# Mutating a nanobody against molybdopterin converting factor subunit 1

Target, molybdopterin converting factor subunit 1 from Halobacillus: MLNKILFFAELQEKIGKESVEIDVTGKTVKQVKELMDSEHGLVKVHDAMTAINEEFATSDMVIEKDDVVAFIPPVSGG

Starting nanobody, numbered sequentially along the chain: EVQLQASGGGLVQAGGSLRLSCAASRSIASFLQFGWYRQAPGKQRELVASIFYNGGTYYPDSVKGRFAISRDNAENTVYLQMNSLKPEDTAVYYCNTTSFRLEPFWGQGTQVTVSS

Backbone model:
């Protein structure tokens, strides 16, 4: 089962896509960030805030089946 | 869900300005982010501005300093002010939003044409 991962701001620009679908069930947020860095060159993903569904997540939280994940990098204050 | 309607496009000479509007069918304060995108014929859709729930903004280098995104929560509308327009800015412009449930919603586009 594939999880949807959304990218915003500079991450979206770097990867060239708004989202990817990939099986990351059972991985931690940290492991998913490492995967995005290694497969897509998203070095800045390590600085991003992570959301899983409706909640912000810590690096140790585990991705579950059907979870949607978003990476939101630091952006300029309004 | 939310319906988004982009408007304000048109024909303008290079160096001119346009303001696009993205009207939402419900409160925009309840969304993670709003974005403006553009797509020229034969090209991939590209991000041109984002505004996030906390007021943070992002612009790619191609438009930074020329484009400004803003929102008016009372009018449930997000704007894109486009200044110093170039022929390269010619495209259909779309707005989108992402809910806090991480669900994306897209509006119909509005055509912007910049003549030299």
């Amino acid at each position: 089962m594939l999880n949807k991962i959304l990218f915003f701001a500079e991450l979206q620009e770097k990867i060239g896509k708004e989202s990817v679908e990939i099986d990351v069930t059972g991985k931690t947020v940290k492991q998913v960030k490492e995967l995005m860095d290694s497969e897509h060159g998203l070095v800045k993903v390590h600085d991003a805030m992570t959301a899983i569904n409706e909640e912000f997540a810590t690096s140790d939280m585990v991705i579950e089946k059907d979870d949607v994940v978003a990476f939101i990098p630091p952006v300029s204050g309004g | 869900e939310v319906q988004l309607q982009a408007s304000g496009g048109g024909l303008v000479q290079a160096g001119g300005s346009l303001r696009l509007s993205c009207a939402a069918s419900r409160s925009i304060a309840s969304f993670l982010q709003f974005g403006w995108y553009r797509q020229a014929p034969g090209k991939q859709r590209e991000l041109v501005a984002s505004i996030f729930y906390n007021g943070g903004t992002y612009y790619p280098d191609s438009v930074k300093g020329r484009f400004a995104i803003s929102r008016d929560n009372a009018e449930n509308t997000v704007y894109l002010q486009m200044n110093s327009l170039k022929p390269e800015d010619t495209a259909v412009y779309y707005c989108n939003t992402t809910s806090f449930r991480l669900e994306p919603f897209w509006g119909q586009g509005t055509q912007v044409t910049v003549s030299s």

All structures and changes in binding described here are computed predictions, unconfirmed by measurement.

## CDR2 and CDR3

Is F52A+Y58E+L102E predicted to reduce the binder's affinity for the target?

Result: Yes, sharply, so the starting sequence remains the working design. In it, CDR2's F52 lies against target F8, A9, I72 and V75, while Y58 meets target A9 and E10 and hydrogen-bonds to E13. CDR3's L102 covers target A51, N53, V68, V69 and A70. The mutant has no reliable pose, plausibly because it removes two rings and puts negative charges beside acidic and nonpolar surfaces.

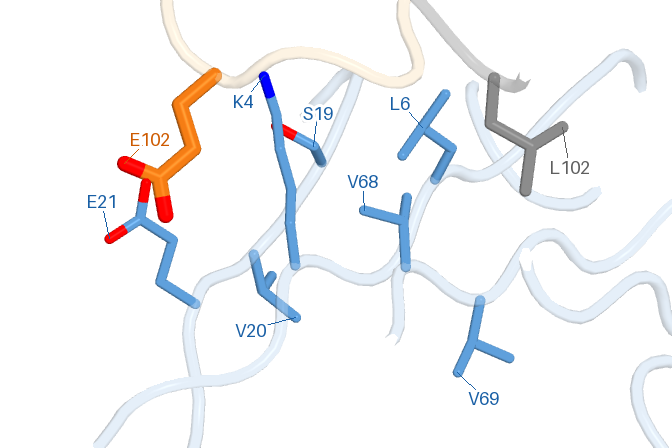
L102E overlaid on the earlier pose near target L6, V68 and V69, with the old side chain gray, the new one orange and target residues blue. Each close-up shows one of several predicted models, with close polar atoms joined by dashes; the text goes by what most predictions agree on, which may be fewer bonds.

Does T57A+R101F give better predicted affinity than the working design has?

Result: No, poorer affinity. Binder T57 makes a backbone hydrogen bond with target S76, whereas alanine only grazes V75 and S76. Binder R101 forms a salt bridge with target E54, which phenylalanine can merely rest against. Either loss could matter.

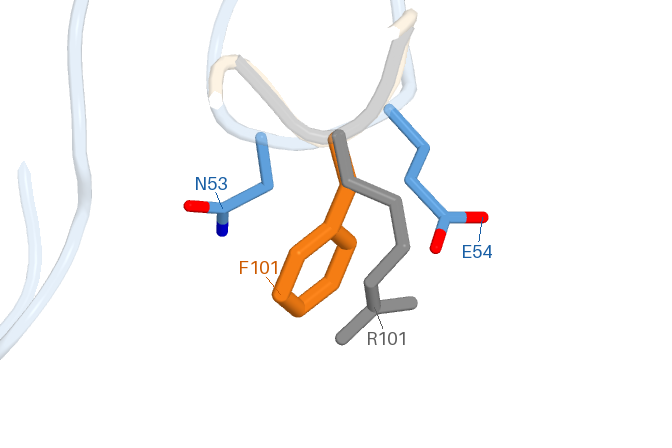
R101F beside target N53 and E54.

How does Y53I+R101F+L102R affect the modelled bound state?

Result: It is strongly destabilised, and no dependable pose emerges. The mutations remove the binder's Y53 ring from target F56 and its salt bridge to target E54. Arginine at 102 also brings charge to a largely nonpolar patch, a likely mismatch.

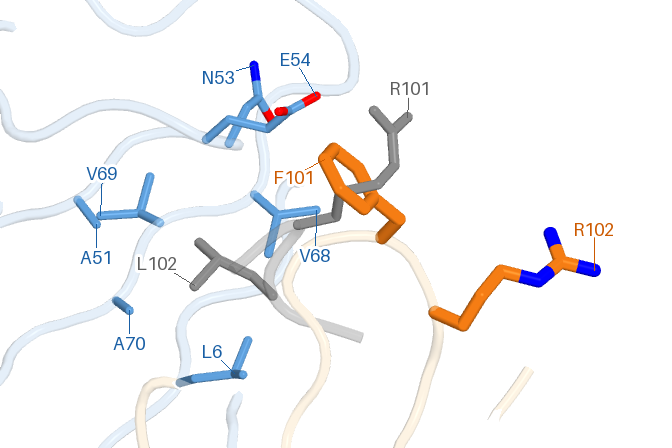
L102R+R101F overlaid on the earlier pose near target E54, V68 and A70.

What does G56K+L102V do to predicted affinity?

Result: It lowers it greatly, leaving the pose uncertain. Binder G56 skims the target's tail, V75 to G78, where lysine may not fit. Valine at 102 keeps leucine's nonpolar character but has less reach.

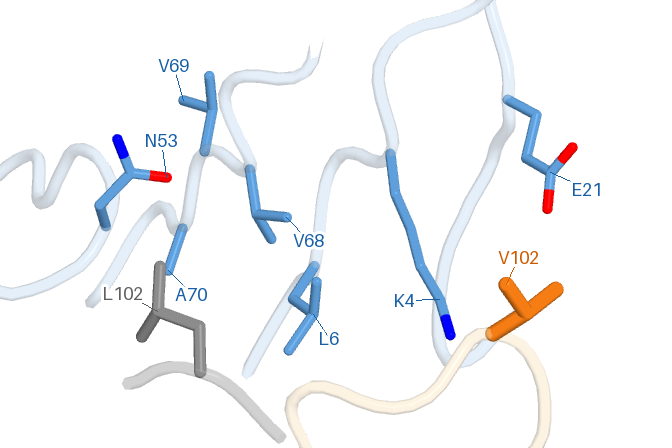
L102V overlaid on the earlier pose near target L6, V68 and A70.

Is the Y53W+F100R mutant expected to hold the target as well as before?

Result: Yes, and even better, so it becomes the working design. Binder W53 keeps tyrosine's contact with target F56 and adds M49, suggesting that a broader ring suits this hydrophobic surface. In CDR3, R100 only brushes target N53 and E54, as phenylalanine did, though its charge may suit the acidic neighbourhood. Neither mutation is tested alone.

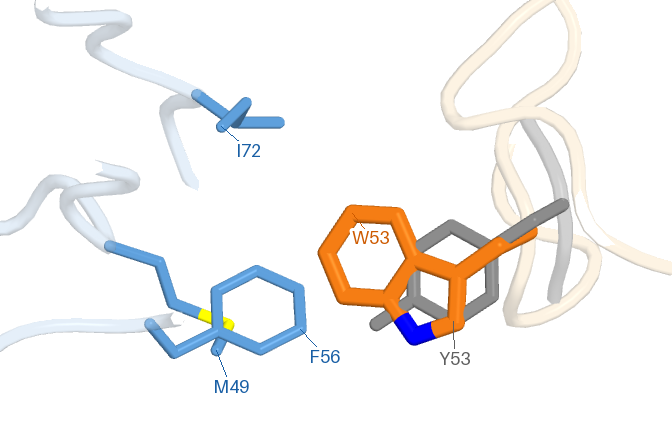
Y53W beside target M49, F56 and I72.

## CDR1 and the neighbouring loops

Would L32A+G56S make the binder better?

Result: Probably not; it looks far worse and lacks a convincing pose. CDR1's L32 rests on target F8 and I72, which alanine is probably too short to reach. Serine at binder position 56 may also crowd the target's tail.

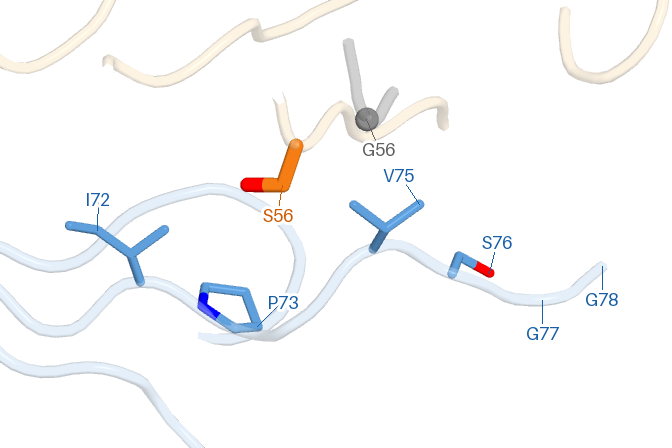
G56S beside target V75, S76, G77 and G78.

Does Q33V+Y58F reduce predicted affinity?

Result: Yes, affinity seems to decrease. Binder V33 lies against target F8 just as glutamine did. Binder F58 keeps target A9 and E10 but loses touch with E13, so the missing tyrosine hydroxyl is a possible cause.

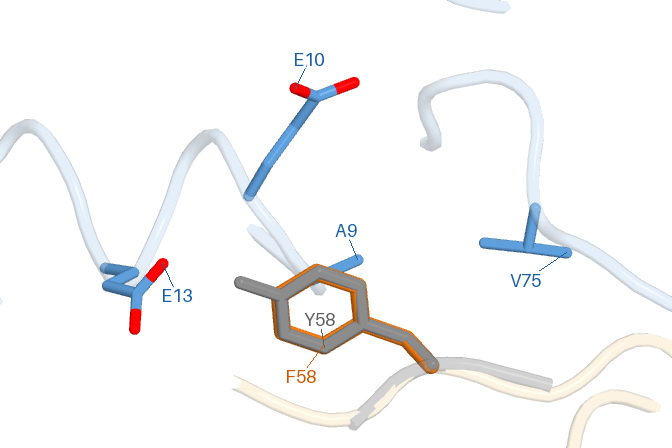
Y58F beside target A9, E10 and E13.

Is L32Y+G55Y predicted to bind more tightly than the working design?

Result: No, much more weakly. Binder residue 32 leaves target F8 and I72 for A51 and F56. In CDR2, Y55 makes a backbone hydrogen bond with target G78, which glycine barely reached, and binder L102 picks up target L6. These gains do not explain the decline; the two bulky rings may strain the fit.

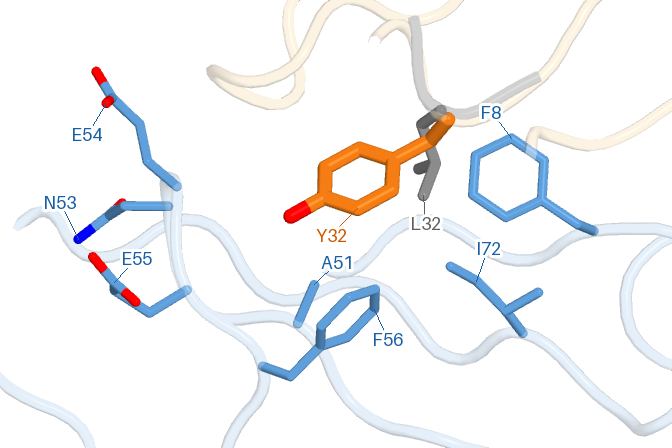
L32Y among target F8, A51, F56 and I72.

What is the computed impact of F34V+G55N+L102P on the bound state?

Result: It is heavily destabilised. Binder residue 34 has no lasting target contact in either form, and N55 only skims target G77. Binder P102 abandons leucine's patch for a backbone hydrogen bond to target K4. Binder L32 moves from target F8 to E54, Y37 loses its hydrogen bond to target Q12, and R101 stops packing on E54. The whole nanobody appears to shift, perhaps partly because V34 supports the loops differently.

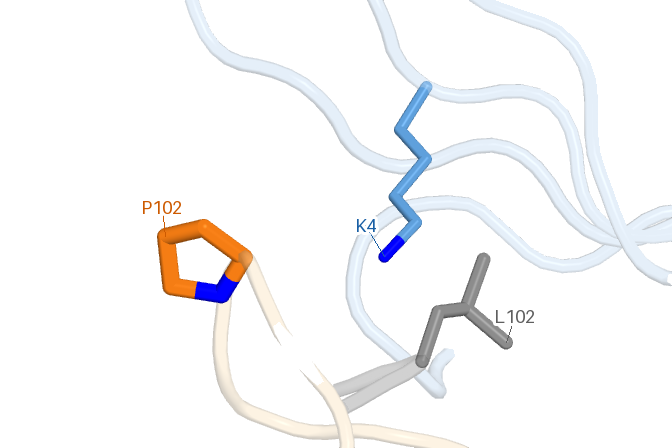
L102P near target K4, with the old binder overlaid on the new pose.

## Along the target's tail and strands

What effect does N54H+G55N+L102P have on predicted affinity?

Result: It lowers it. CDR2's H54 settles against target G78 and N55 brushes G77, but P102 retains only target V68 from leucine's patch. Binder L32 trades target F8 for F56. Binder R100 gains packing and a backbone hydrogen bond with target E54, while R101 loses its salt bridge there. Reduced coverage by CDR3 may outweigh the gains.

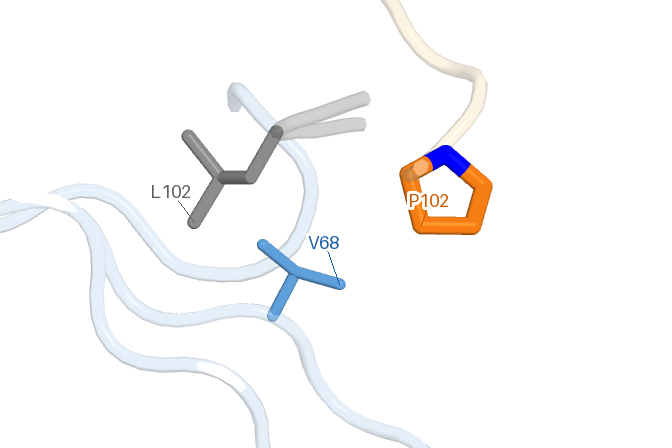
L102P near target V68, with the old binder overlaid on the new pose.

Does the T57P+L102F mutant hold on as well as before in the model?

Result: No, far less well, and its placement is unclear. Proline has no backbone NH and restricts the chain, which could break binder residue 57's pairing with target S76. Phenylalanine may be too bulky for the patch under binder residue 102.

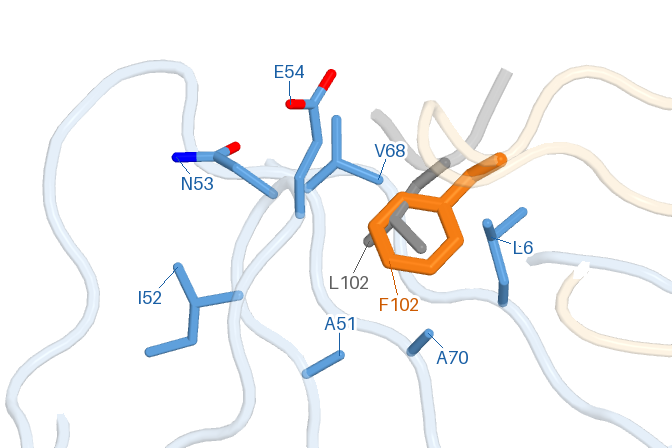
L102F near target A51, N53, V68 and A70.

Would N54H+G55N improve the binder?

Result: Probably, yes, and it becomes the working design. Binder H54 lies against target G78, which asparagine hardly touched, while N55 stays in light contact with S76 and G77. The ring may give the flexible tail a surface to rest on. The previous mutant with this pair differed only by L102P, so proline appears to be the liability in that setting.

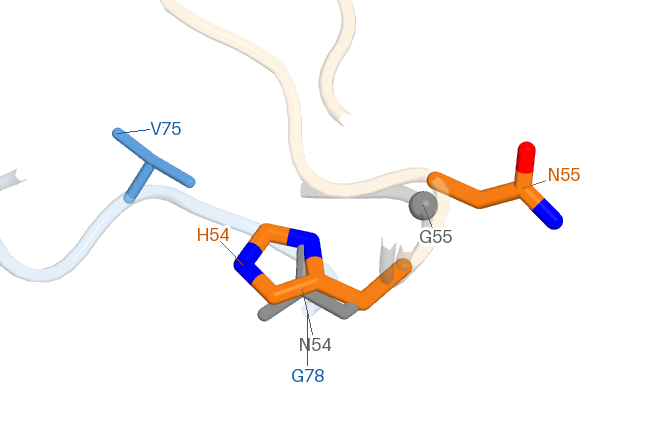
N54H+G55N near target V75 and G78.

Is G56S+Y58M expected to reduce affinity?

Result: Yes, steeply, and no trustworthy pose is found. Methionine at binder position 58 offers neither a ring for target A9 and E10 nor a hydroxyl for E13. Serine again replaces the binder glycine that lies beside the target's tail.

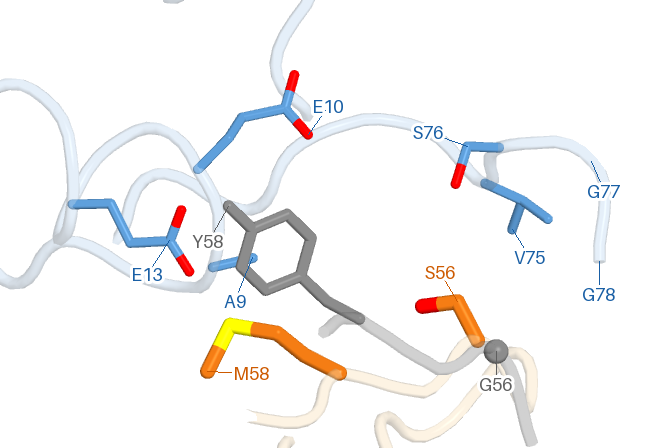
Y58M+G56S near target A9, E10, E13 and V75 to G78.

Does L32P+T98Y+R100V offer better computed affinity than the working design?

Result: No, far poorer, with the pose left unresolved. Binder L32 and CDR3's T98 both touch target F8. Proline may distort CDR1, and tyrosine may overfill threonine's space. Valine at 100 also removes a positive charge near target E54.

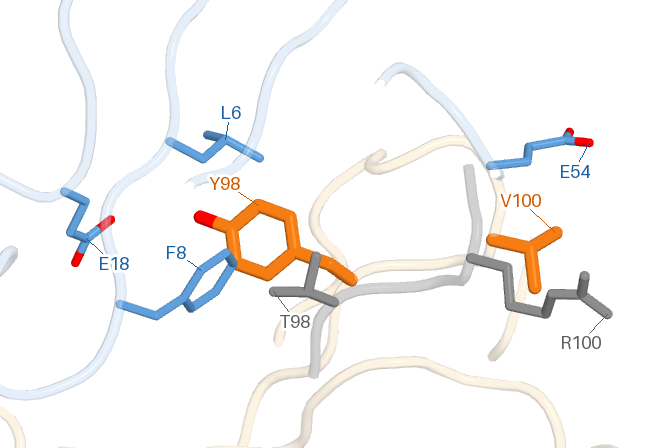
T98Y+R100V near target L6, F8, E18 and E54.

How is G56S+Y58F+R100G predicted to affect the bound state?

Result: It is greatly destabilised. Binder S56 presses on target V75, while H54 loses target G78 and T57 loses its backbone bond to S76, as if serine pushes the tail away. Binder F58 still meets target A9, E10 and E13 but cannot make the hydrogen bond, and P60 loses E13 too. Binder G100, like arginine, hardly touches the target.

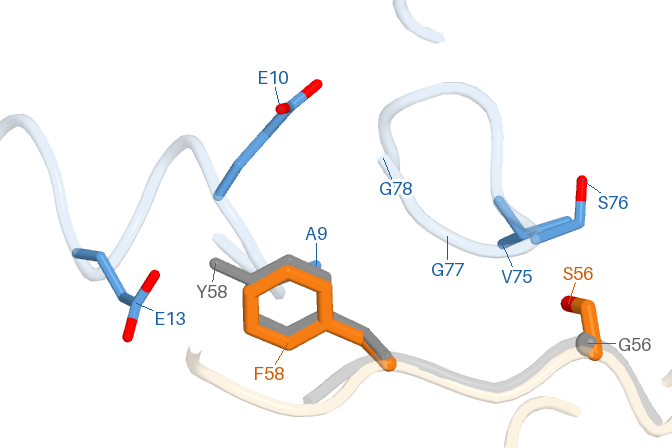
Y58F+G56S near target A9, E10, E13 and V75 to G78.

## CDR3 and the surface around target L6 and F8

What does S99T+L102P+P104I do to the expected affinity?

Result: It raises it, and this mutant becomes the working design. Binder P102 sits on target L6, V68 and A70, and I104 reaches L6, whereas proline at 104 had no steady contact. Residue 99 stays off the target. Binder L32 exchanges target F8 for F56, W53 adds target I72, and Y37 gains packing on target E18. Proline at 102 seems to depend on its neighbours, perhaps needing the freer backbone and nonpolar side chain of I104.

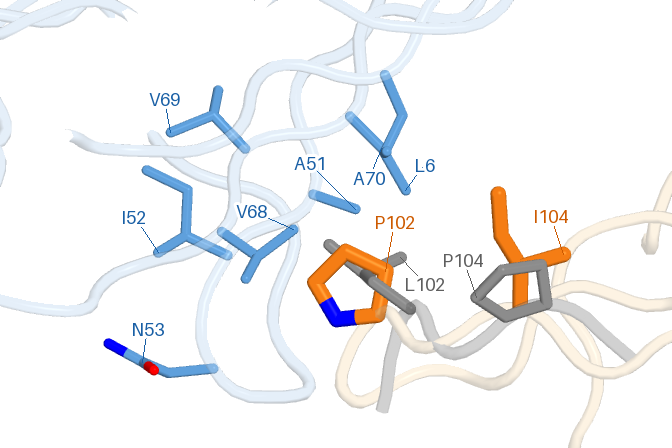
L102P+P104I near target L6, V68 and A70.

Is the Q33E+I104P mutant predicted to keep its hold on the target?

Result: No, it holds on far less well. Restoring proline at binder position 104 forfeits target L6, and E33 still touches target F8 but sets a charge against that ring. Binder Y37 loses packing on target Q12, and P60 loses target E13. Binder R100 swaps its backbone bond with target E54 for a salt bridge, L32 reaches E54, and T99 meets F8, apparently without making up the loss.

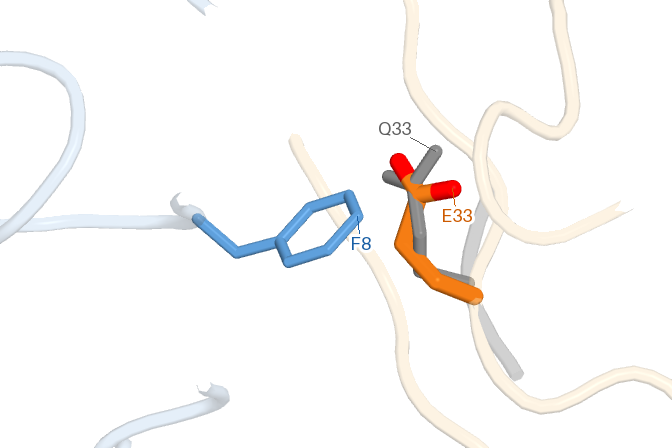
Q33E beside target F8.

Would Y58R+T98P+P102L make a better binder?

Result: Probably not; it looks much worse and has no credible pose. Arginine could pair with the target's glutamates, but it replaces the ring of binder Y58. Proline at 98 may distort the base of CDR3 beside target F8. Leucine at 102 served earlier designs, so the other two mutations are likelier causes, though none is isolated.

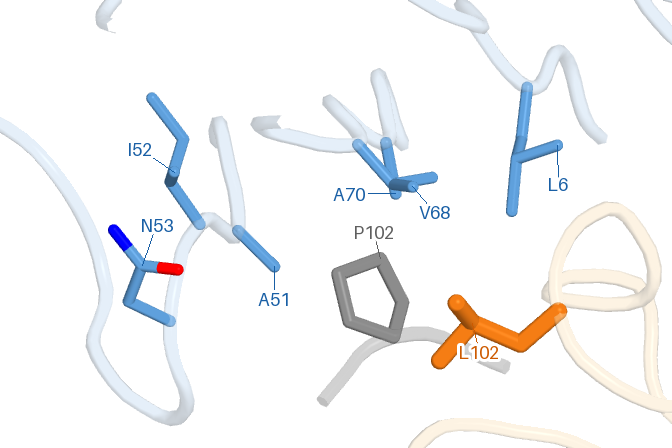
P102L overlaid on the earlier pose near target L6, V68 and A70.

Does T57R+R101I reduce the modelled affinity?

Result: Yes, it seems to decrease, and the working design stays. Binder R57 keeps the backbone bond to target S76 and touches G78, but H54 loses G78. Binder I101 keeps arginine's backbone bonds to target N53 and E54 but no longer packs on E54. With these backbone pairings intact, the side chains probably account for the difference.

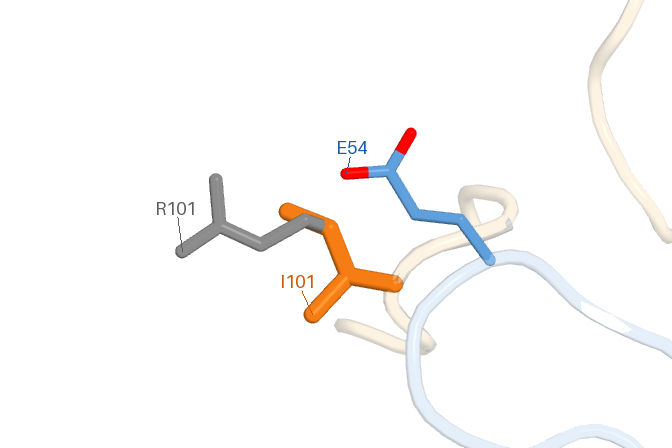
R101I beside target E54.

## What this target wants from a binder

The best design carries Y53W+N54H+G55N+S99T+F100R+L102P+P104I. It has a confidently modelled interface and is predicted to bind far better than the starting nanobody.

Its sequence: EVQLQASGGGLVQAGGSLRLSCAASRSIASFLQFGWYRQAPGKQRELVASIFWHNGTYYPDSVKGRFAISRDNAENTVYLQMNSLKPEDTAVYYCNTTTRRPEIFWGQGTQVTVSS

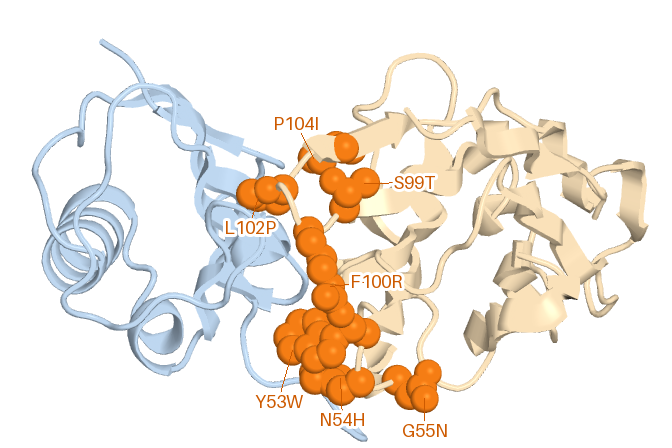
The whole final complex, with the target pale blue, the binder pale orange and side chains that differ from the start as orange spheres.

Because mutations come in groups, preferences at single positions are inferences. The predictions favor aromatic side chains in CDR2: binder F52 on target F8, I72 and V75, W53 on target M49, F56 and I72, and Y58 on target A9 and E10 with its hydroxyl bonded to E13. Along the target's tail, they favor binder H54 against G78, glycine at 56, and T57 paired with the backbone of S76.

In CDR3, they favor arginines at 100 and 101, both backbone-bonded to target E54, and nonpolar cover for target L6, V68 and A70 from P102 and I104, with T99 alongside. Leucine suits 102 without those neighbouring mutations. Binder Q33 and T98 flank target F8, and L32 rests on target F56. The unmutated framework contributes too: Y37 hydrogen-bonds to target Q12, R45 forms a salt bridge with target E18, W106 rests on E18, and P60 meets E13.

The predictions argue against replacing binder G56, Y58 or R101, putting charge at 102, greatly changing side-chain size at 32 or 98, or introducing proline at 102 on its own.